# Designing a nanobody against FliI

Target, the flagellum-specific ATP synthase FliI from Rhodospirillales (possibly a single domain): MNTIEVGQRVKIPVHLLEAPFPDQVLAMIRCGTKDISGVIGKSEVLGLRGNKGFVAGEVLELKGDNVVLRVTKGLSAGTFSRSGKATLPLAWATENLALDDGA

Starting nanobody (VHH): QVQLVESGGGSVQAGGSLRLSCAASGSTSSILWIGWYRQAPGKQRELVAAITSNGEINYADFVKGRFTISRDNAKNTVYLQMNSLKPEDTAVYYCKATALDPRIPGTTVHYWGQGTQVTVSS

Here is the predicted structure of the unmutated complex.
Amino acid sequence: MNTIEVGQRVKIPVHLLEAPFPDQVLAMIRCGTKDISGVIGKSEVLGLRGNKGFVAGEVLELKGDNVVLRVTKGLSAGTFSRSGKATLPLAWATENLALDDGA
Amino acid sequence: QVQLVESGGGSVQAGGSLRLSCAASGSTSSILWIGWYRQAPGKQRELVAAITSNGEINYADFVKGRFTISRDNAKNTVYLQMNSLKPEDTAVYYCKATALDPRIPGTTVHYWGQGTQVTVSS
Repeated sequence: MNTIEVGQRVKIPVHLLEAPFPDQVLAMIRCGTKDISGVIGKSEVLGLRGNKGFVAGEVLELKGDNVVLRVTKGLSAGTFSRSGKATLPLAWATENLALDDGA
Repeated sequence: QVQLVESGGGSVQAGGSLRLSCAASGSTSSILWIGWYRQAPGKQRELVAAITSNGEINYADFVKGRFTISRDNAKNTVYLQMNSLKPEDTAVYYCKATALDPRIPGTTVHYWGQGTQVTVSS
């Protein structure tokens, strides 16, 4: 995306790995120095193709060199997090996020 | 490295209850989910219940409301409360953690406990 603005609905590219149950996937945002991951339902994945896809998010805040997104509850930094938020590098987000305009 | 220690197994009569514990230590912040598995003699190991790092819980269909998985974040311990036990639940119960592999970004590594025996008599 050329410009990230608060309130935008976005598609976040994810790498997909095996999860505990067959109706789930382990989704991973590979966004620089650390990966952000969580287990989500397969129905939460947009554009599923092989081991890749997208998850929906919403831009909540721009914070210095980072963007804070609302994400599906399973995709949070750190273990046992339940915030439903992910903090991503703004440079990465600018290059990798796409608008999710309801398609 | 993650280490897992199961406890709480034993013998009970049908209809009884047991509470299994899985204490995790080491690099526990890298854990993405913890699952309970069981293996009866001559059968393949099967997933019973799992809890994710964000607190999402799932059960195998055969549990049918009889078991409850929970966790205590302060103790890095996951529990399996097993009620209304049947002889068919007799098995070794294993705890498994799936964690991020810091050596190979984008991959996971699995850790297993040693197992705890559950025996349910008629």

The starting binder covers Pro20, Phe21, Gln24, Leu26 and Val39 of the target, along with Gly74 and the Thr79–Ser81 stretch. Numbering is sequential along each chain, not an antibody scheme. All structures and changes in binding here are computed, not measured.

Each candidate is made from, and compared with, the best design so far, called the template. Edits always refer to the binder.

## CDR2 and its neighbours

What happens with N54H and N58F? In CDR2, Asn54 rests against target Gly74, while Asn58 touches target Phe21 and hydrogen-bonds to Gln24.

Prediction: The candidate ranks far higher and becomes the template. The pose shifts: His54 hydrogen-bonds to the backbone of target Ser37, and Phe58 lies against target Phe21, Gln24 and Val39. Binder Trp33 also reaches target Glu18, and binder Glu56 bonds to the target's Val39 backbone. An aromatic ring plausibly suits the greasy Phe21–Val39 patch, though neither edit is tested alone.

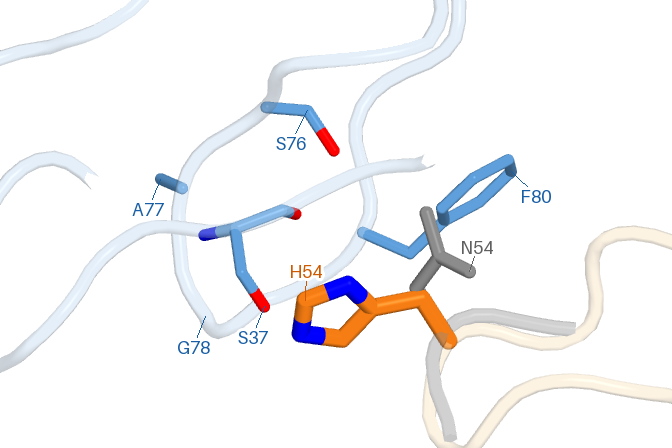
N54H near target Ser37 and Gly78, with the old binder laid onto the new pose; the old side chain is gray, the new one orange and target residues blue. Here and below, any dashes link polar atoms that lie close in one sampled model; the description keeps to bonds found in a majority of the models.

How do E56D and G106R compare? Glu56 hydrogen-bonds to the backbone of target Val39, and the backbone of Gly106, in CDR3, bonds to target His15.

Prediction: The rank is about the same, so the template stays. Asp56 forms a salt bridge with target Arg82. Arg106 bonds to target His15 but sits near Lys52, whose like charge may offset any gain.

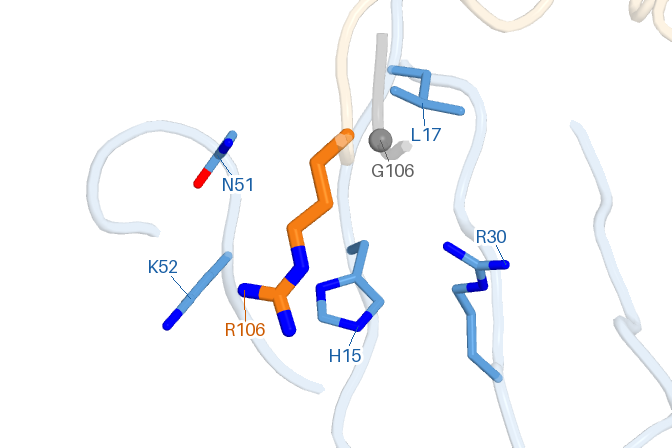
G106R with target His15, Arg30 and Lys52.

What about F58M with P105D? Phe58 covers target Phe21, Gln24 and Val39; Pro105, in CDR3, has no lasting contact.

Prediction: Binding is predicted to be essentially unchanged, and neither edit is kept. Met58 touches target Pro20, Phe21 and Val39, so a flexible hydrophobic chain may substitute for the ring. Asp105 pairs with target Arg30 without net benefit.

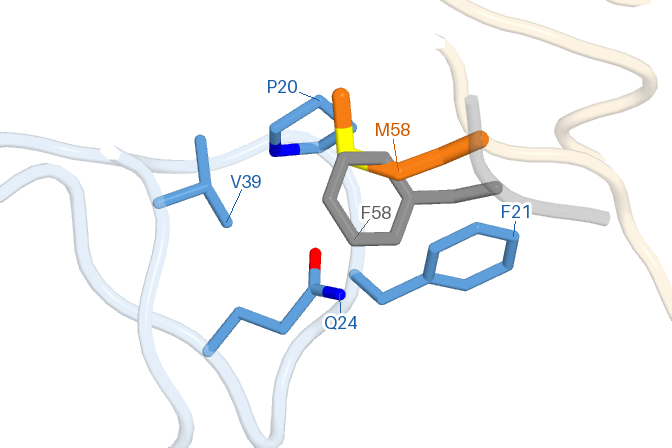
F58M with target Pro20, Phe21, Gln24 and Val39.

Does S53N matter? Ser53, in CDR2, makes no consistent target contact in the template.

Prediction: The candidate ranks level with the template and is set aside. Asn53 also stays clear of the target, which probably explains the indifference.

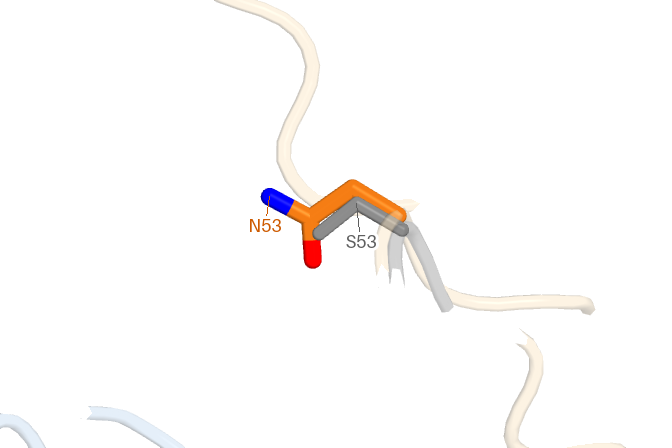
S53N, with no target residue near enough to draw.

## The Leu17–Met28 surface and its margins

What follows from L32W and L100F? Leu32, in CDR1, grazes target Leu17, Leu26 and Met28; Leu100, in CDR3, brushes target Leu17.

Prediction: This pair ranks far lower, and no reliable binding arrangement emerges. The surface is hydrophobic, but the two large rings together may not fit.

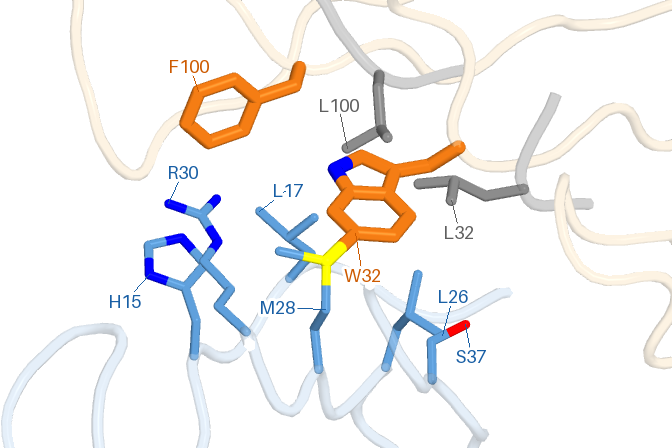
L32W and L100F with target Leu17, Leu26 and Met28.

How do W33M, E56Q, F58S and G106Y fare together? Trp33, in CDR1, lies along target Glu18, Ala19 and Pro20 and bonds to the Glu18 backbone. Glu56 bonds to target Val39, Phe58 covers the Phe21 patch, and Gly106 bonds to target His15.

Prediction: Predicted binding is weaker. Met33 touches target Pro20 and Leu26 without the backbone bond, and Ser58 reaches only Phe21. Gln56 and Tyr106 retain their positions' hydrogen-bond partners, but binder Lys96 and His110 lose target Glu18. Reduced packing and a looser hold on Glu18 are likely causes.

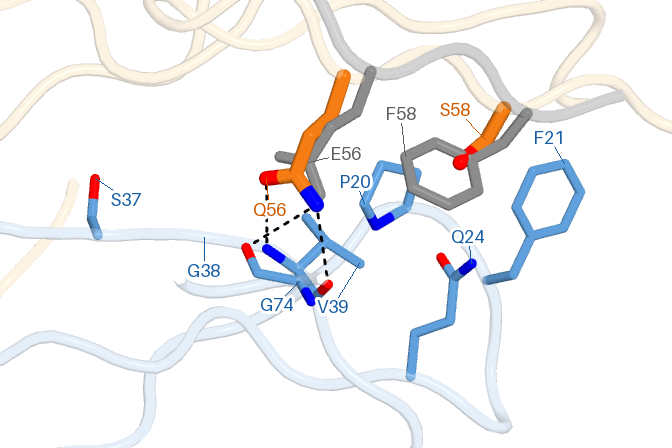
E56Q and F58S with target Phe21, Gln24 and Val39.

What is the effect of E56D, F58Y, T107K and T108R? Glu56 and Phe58 both meet target Val39. In CDR3, Thr107 skims target Leu17 and Thr108 rests on it.

Prediction: The set is predicted to impair binding severely, leaving the complex's geometry uncertain. Asp56 was tolerated earlier, so the added hydroxyl at 58 or the positive charges beside hydrophobic Leu17 are more suspect.

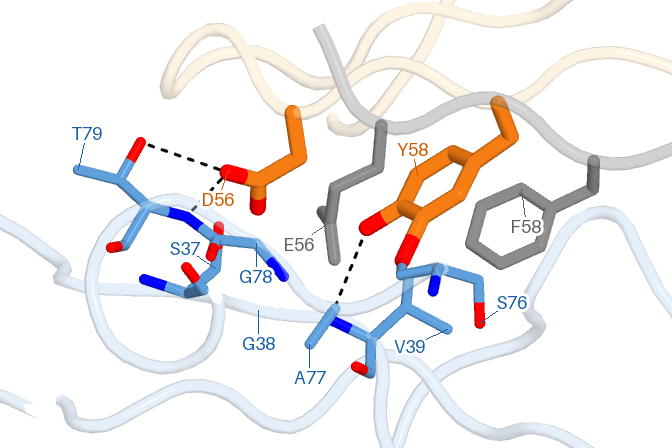
F58Y and E56D with target Ser37, Val39 and Thr79.

Where do A50G, Y59R, T107L and T108A rank? In CDR2, Ala50 contacts target Pro20 and Tyr59 grazes Phe21; Thr107 and Thr108 flank target Leu17.

Prediction: They rank much worse, with no dependable placement on the target. Gly50 and Ala108 both remove material from existing contacts, which may contribute.

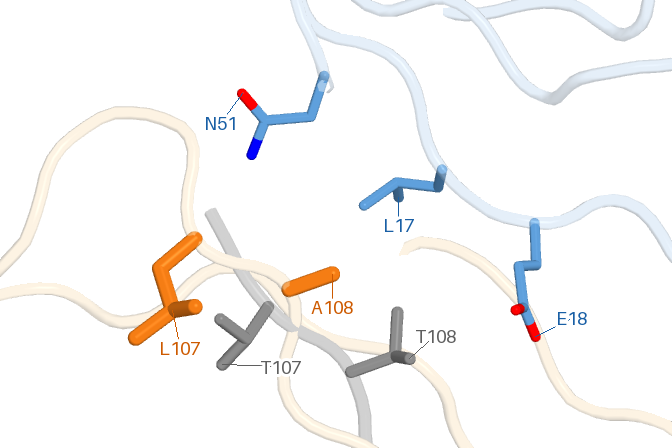
T108A and T107L with target Leu17, Glu18 and Asn51.

What does W33R do alone? Trp33 spans target Glu18 to Pro20 and hydrogen-bonds to the Glu18 backbone.

Prediction: This one edit is predicted to diminish binding sharply, and the binder finds no convincing position. Arginine might seem a partner for Glu18, but it probably cannot replace the indole's broad surface against Ala19 and Pro20.

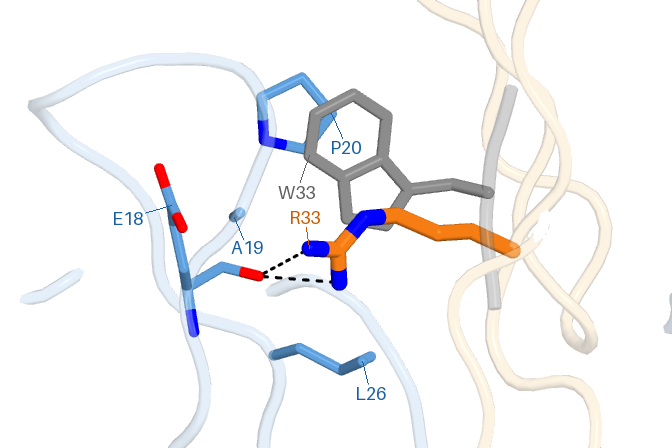
W33R with target Glu18, Ala19, Pro20 and Leu26.

How does the template respond to L32Y, Y59R, T98I and T108L? Leu32 lightly touches the target's Leu26 patch, Tyr59 its Phe21, and Thr98, in CDR3, its Glu18. Thr108 sits against target Leu17.

Prediction: The candidate ranks far lower. Tyr32 settles on target Leu26 and Met28, and Leu108 on Leu17 and Glu18, while Arg59 and Ile98 remain marginal. However, binder His54 loses its packing against target Ser37 and Glu56 its bond to Val39. Added bulk may tilt CDR2 away.

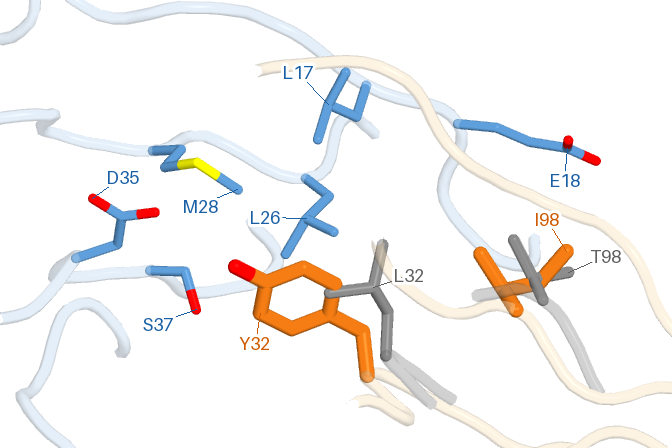
L32Y and T98I with target Glu18, Leu26 and Met28.

## The Ser37–Val39 strand and Glu18

What comes of H54G with E56T? His54 leans on target Ser37 and bonds to its backbone; Glu56 bonds to the backbone of target Val39.

Prediction: Predicted binding is much weaker, and the docking is unresolved. Shortening both side chains probably removes CDR2's hold on this strand.

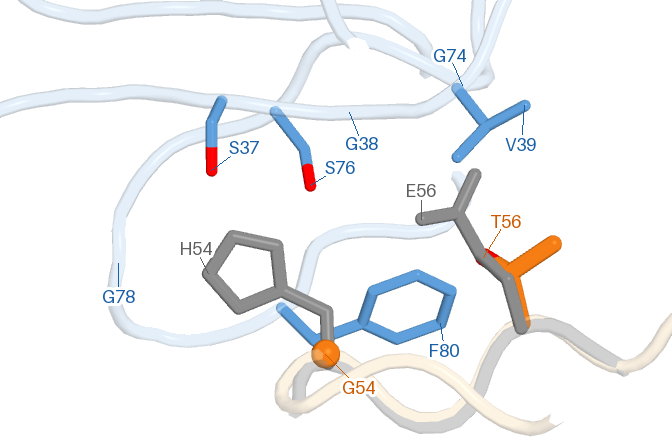
H54G and E56T with target Ser37, Gly38 and Val39.

Does T98V make a difference? Thr98 is only in glancing contact with target Glu18.

Prediction: It ranks higher, and Val98 joins the template. Valine hardly touches Glu18 either, so the contacts do not explain the gain. Swapping a hydroxyl for a methyl may help the binder's own packing.

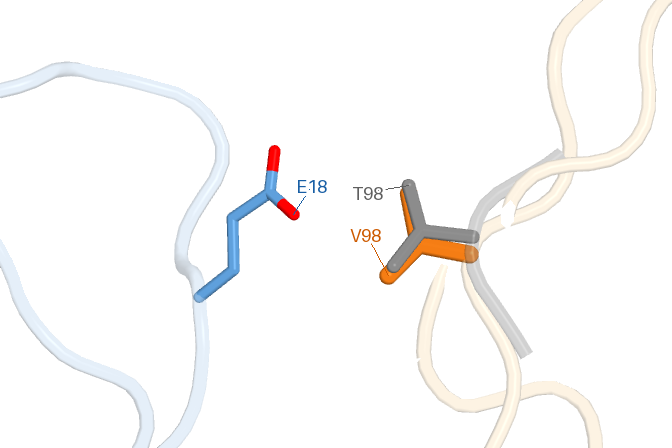
T98V beside target Glu18.

What about G55V, E56Y, T107V and T108L? Gly55, in CDR2, has no regular contact, Glu56 bonds to target Val39, and the two threonines border target Leu17.

Prediction: The combination ranks far worse and yields no trustworthy complex. Branched valine could strain the CDR2 turn, or Tyr56 could crowd the strand; the edits cannot be separated.

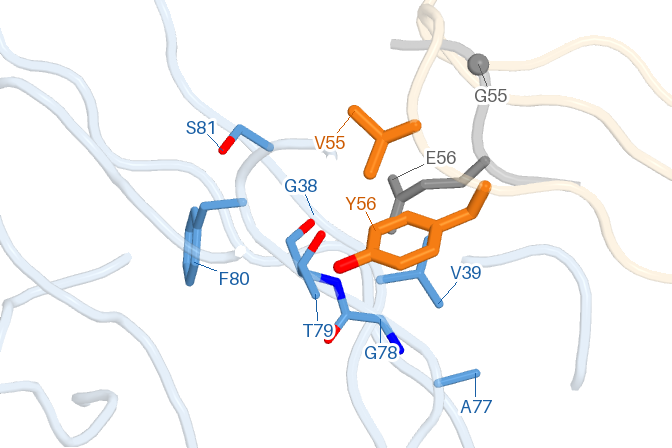
E56Y and G55V with target Val39, Gly78 and Thr79.

How do L32N and G55P perform? Leu32 now rests on target Leu26, while Gly55 stays off the target.

Prediction: A large drop in binding is predicted. Asn32 still meets target Leu26, Pro55 grazes Arg82, and binder Ala60 gains target Phe21. The likely costs are a polar amide on a hydrophobic patch and a rigid proline in the turn.

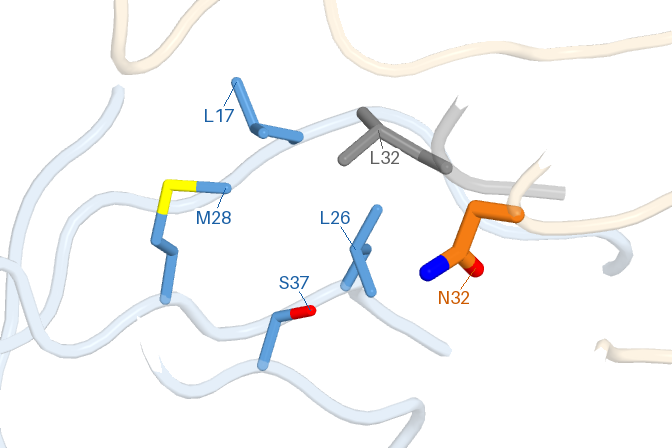
L32N with target Leu17, Leu26 and Met28.

What results from L32I, W33F, G55Q and G106N? Leu32 contacts target Leu26, Trp33 holds Glu18 to Pro20, Gly55 is free, and Gly106 bonds to target His15.

Prediction: The candidate ranks lower. Ile32 moves to target Leu17, which binder Thr108 no longer covers. Phe33 keeps the packing but lacks the indole NH for the backbone bond. These losses may outweigh Asn106's bonds to target His15 and Arg30 and Val98's closer contact with Glu18. Gln55 stays clear.

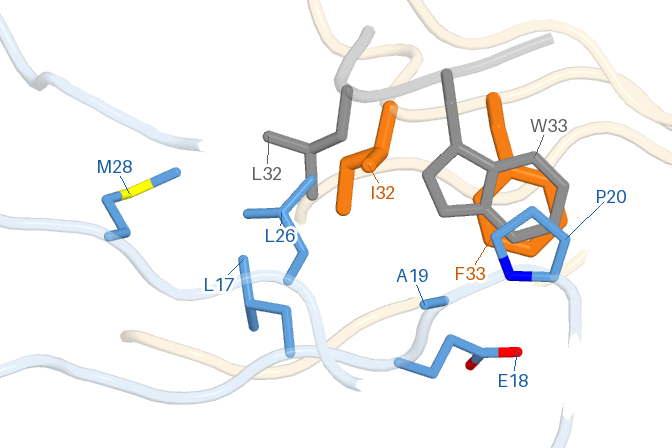
W33F and L32I with target Leu17, Glu18, Pro20 and Leu26.

Where do H54N, I57A, V98T and H110K leave the design? His54 touches target Ser37, and Ile57, also in CDR2, has no stable contact. In CDR3, Val98 skims target Glu18 and His110 hydrogen-bonds to it.

Prediction: They are predicted to impair binding. Lys110 forms a salt bridge with target Glu18 and binder Ala60 reaches Phe21, but Asn54 merely brushes Thr79. Ala57 and Thr98 add no contacts. Undoing the favorable Val98 probably contributes, as may losing the histidine at 54.

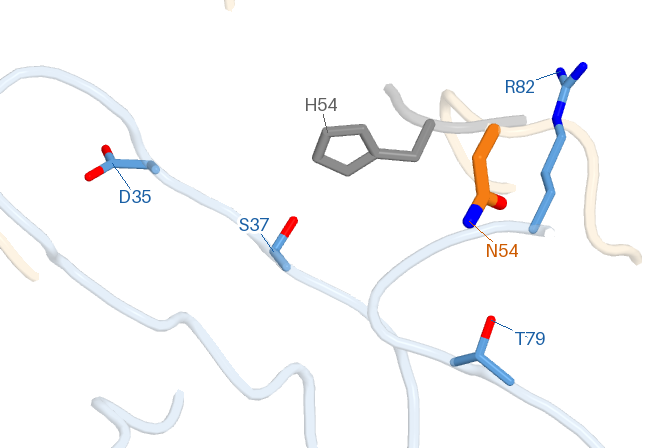
H54N with target Asp35, Ser37 and Thr79.

How do E56V and F58I rank? Glu56 bonds to the backbone of target Val39, and Phe58 spans target Phe21, Gln24 and Val39.

Prediction: They rank worse. Ile58 touches target Pro20, Phe21, Val39 and Ala77, and binder His54 bonds to the target's Asp35 backbone, but Val56 makes only faint contacts. Position 56 may need a polar partner, or branched isoleucine may fit the patch less well.

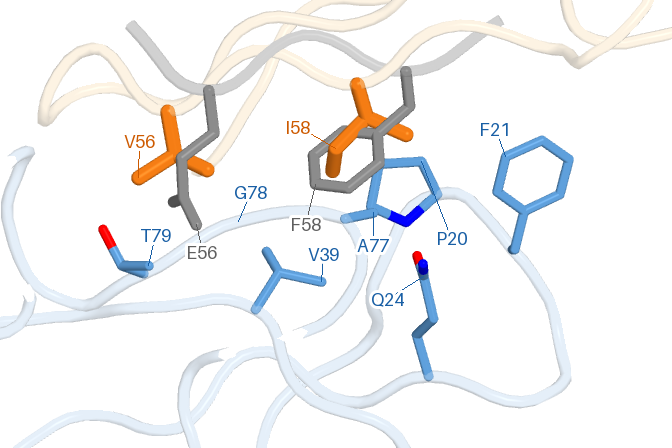
F58I and E56V with target Pro20, Phe21, Val39 and Ala77.

What does G55S change? Gly55 makes no persistent contact with the target.

Prediction: The rank hardly moves, and the template is retained. Ser55 makes no steady contact either; the turn apparently accepts a small side chain.

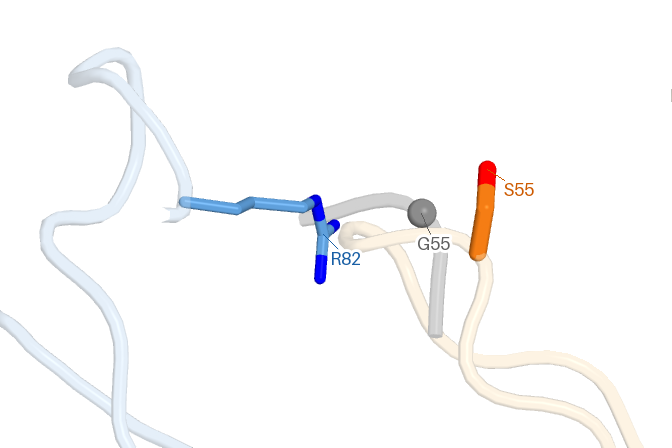
G55S near target Arg82.

What happens with I34T, L100K, T108N and H110N? Ile34, in CDR1, has no sustained target contact. Leu100 now lies on target Met28, Thr108 rests on Leu17, and His110 bonds to Glu18.

Prediction: Predicted binding is stronger, and all four edits are carried forward. Lys100 keeps target Met28 and adds a salt bridge to Asp35. Asn108 keeps Leu17 and bonds to the Glu18 backbone, while Asn110 preserves the bond to Glu18. Binder Leu32 gains target Met28; Thr34 stays out of contact. Adding polar bonds without sacrificing packing probably helps, though no edit can be credited individually.

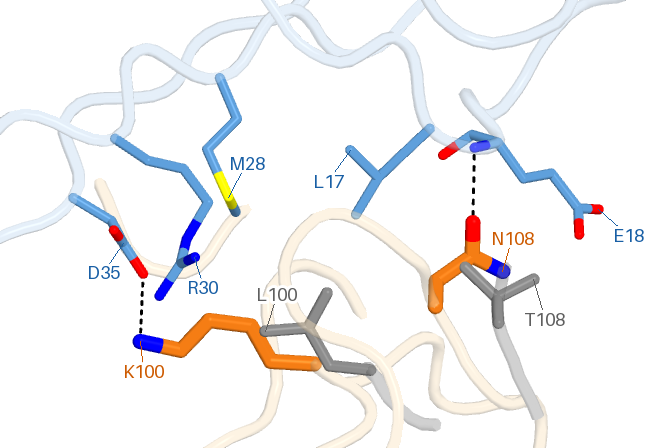
L100K and T108N with target Leu17, Glu18, Met28 and Asp35.

## The whole interface

That candidate is the best overall. It carries I34T, N54H, N58F, T98V, L100K, T108N and H110N, ranks far higher than the start, and has a confidently modelled interface.

Final nanobody: QVQLVESGGGSVQAGGSLRLSCAASGSTSSILWTGWYRQAPGKQRELVAAITSHGEIFYADFVKGRFTISRDNAKNTVYLQMNSLKPEDTAVYYCKAVAKDPRIPGTNVNYWGQGTQVTVSS

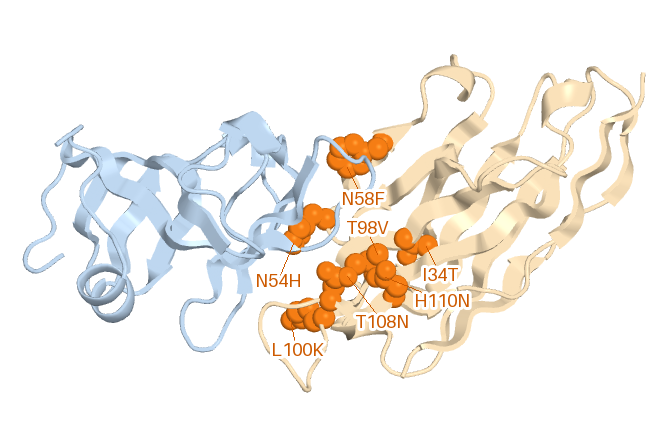
The final complex, with the target pale blue, the binder pale orange and side chains that differ from the start as orange spheres.

## What this target wants

The predictions favor hydrophobic cover over the target's Pro20–Phe21 loop and nearby Val39, supplied by binder Trp33, Leu47, Ala50 and Phe58. Tryptophan at 33 offers both a broad ring and a bond to the target's Glu18 backbone. Position 58 suits phenylalanine, with methionine apparently tolerated. Leucine at 32 fits target Leu26 and Met28.

Around this core, they favor polar side chains with specific partners: binder Lys96, Asn108 and Asn110 at target Glu18, and Lys100, whose long chain crosses target Met28 to reach Asp35. They also support keeping His54, which ends up against target Thr79, an acidic residue at 56, and Val98, whose benefit the contacts leave unexplained.

The clearest edit to avoid is W33R. Other replacements of Trp33 or Leu32, stripping down His54 and Glu56, side chains larger than serine at 55, and leucine or arginine at 108 all appear in lower-ranking candidates, though always alongside other edits. A new salt bridge does not by itself guarantee better predicted binding.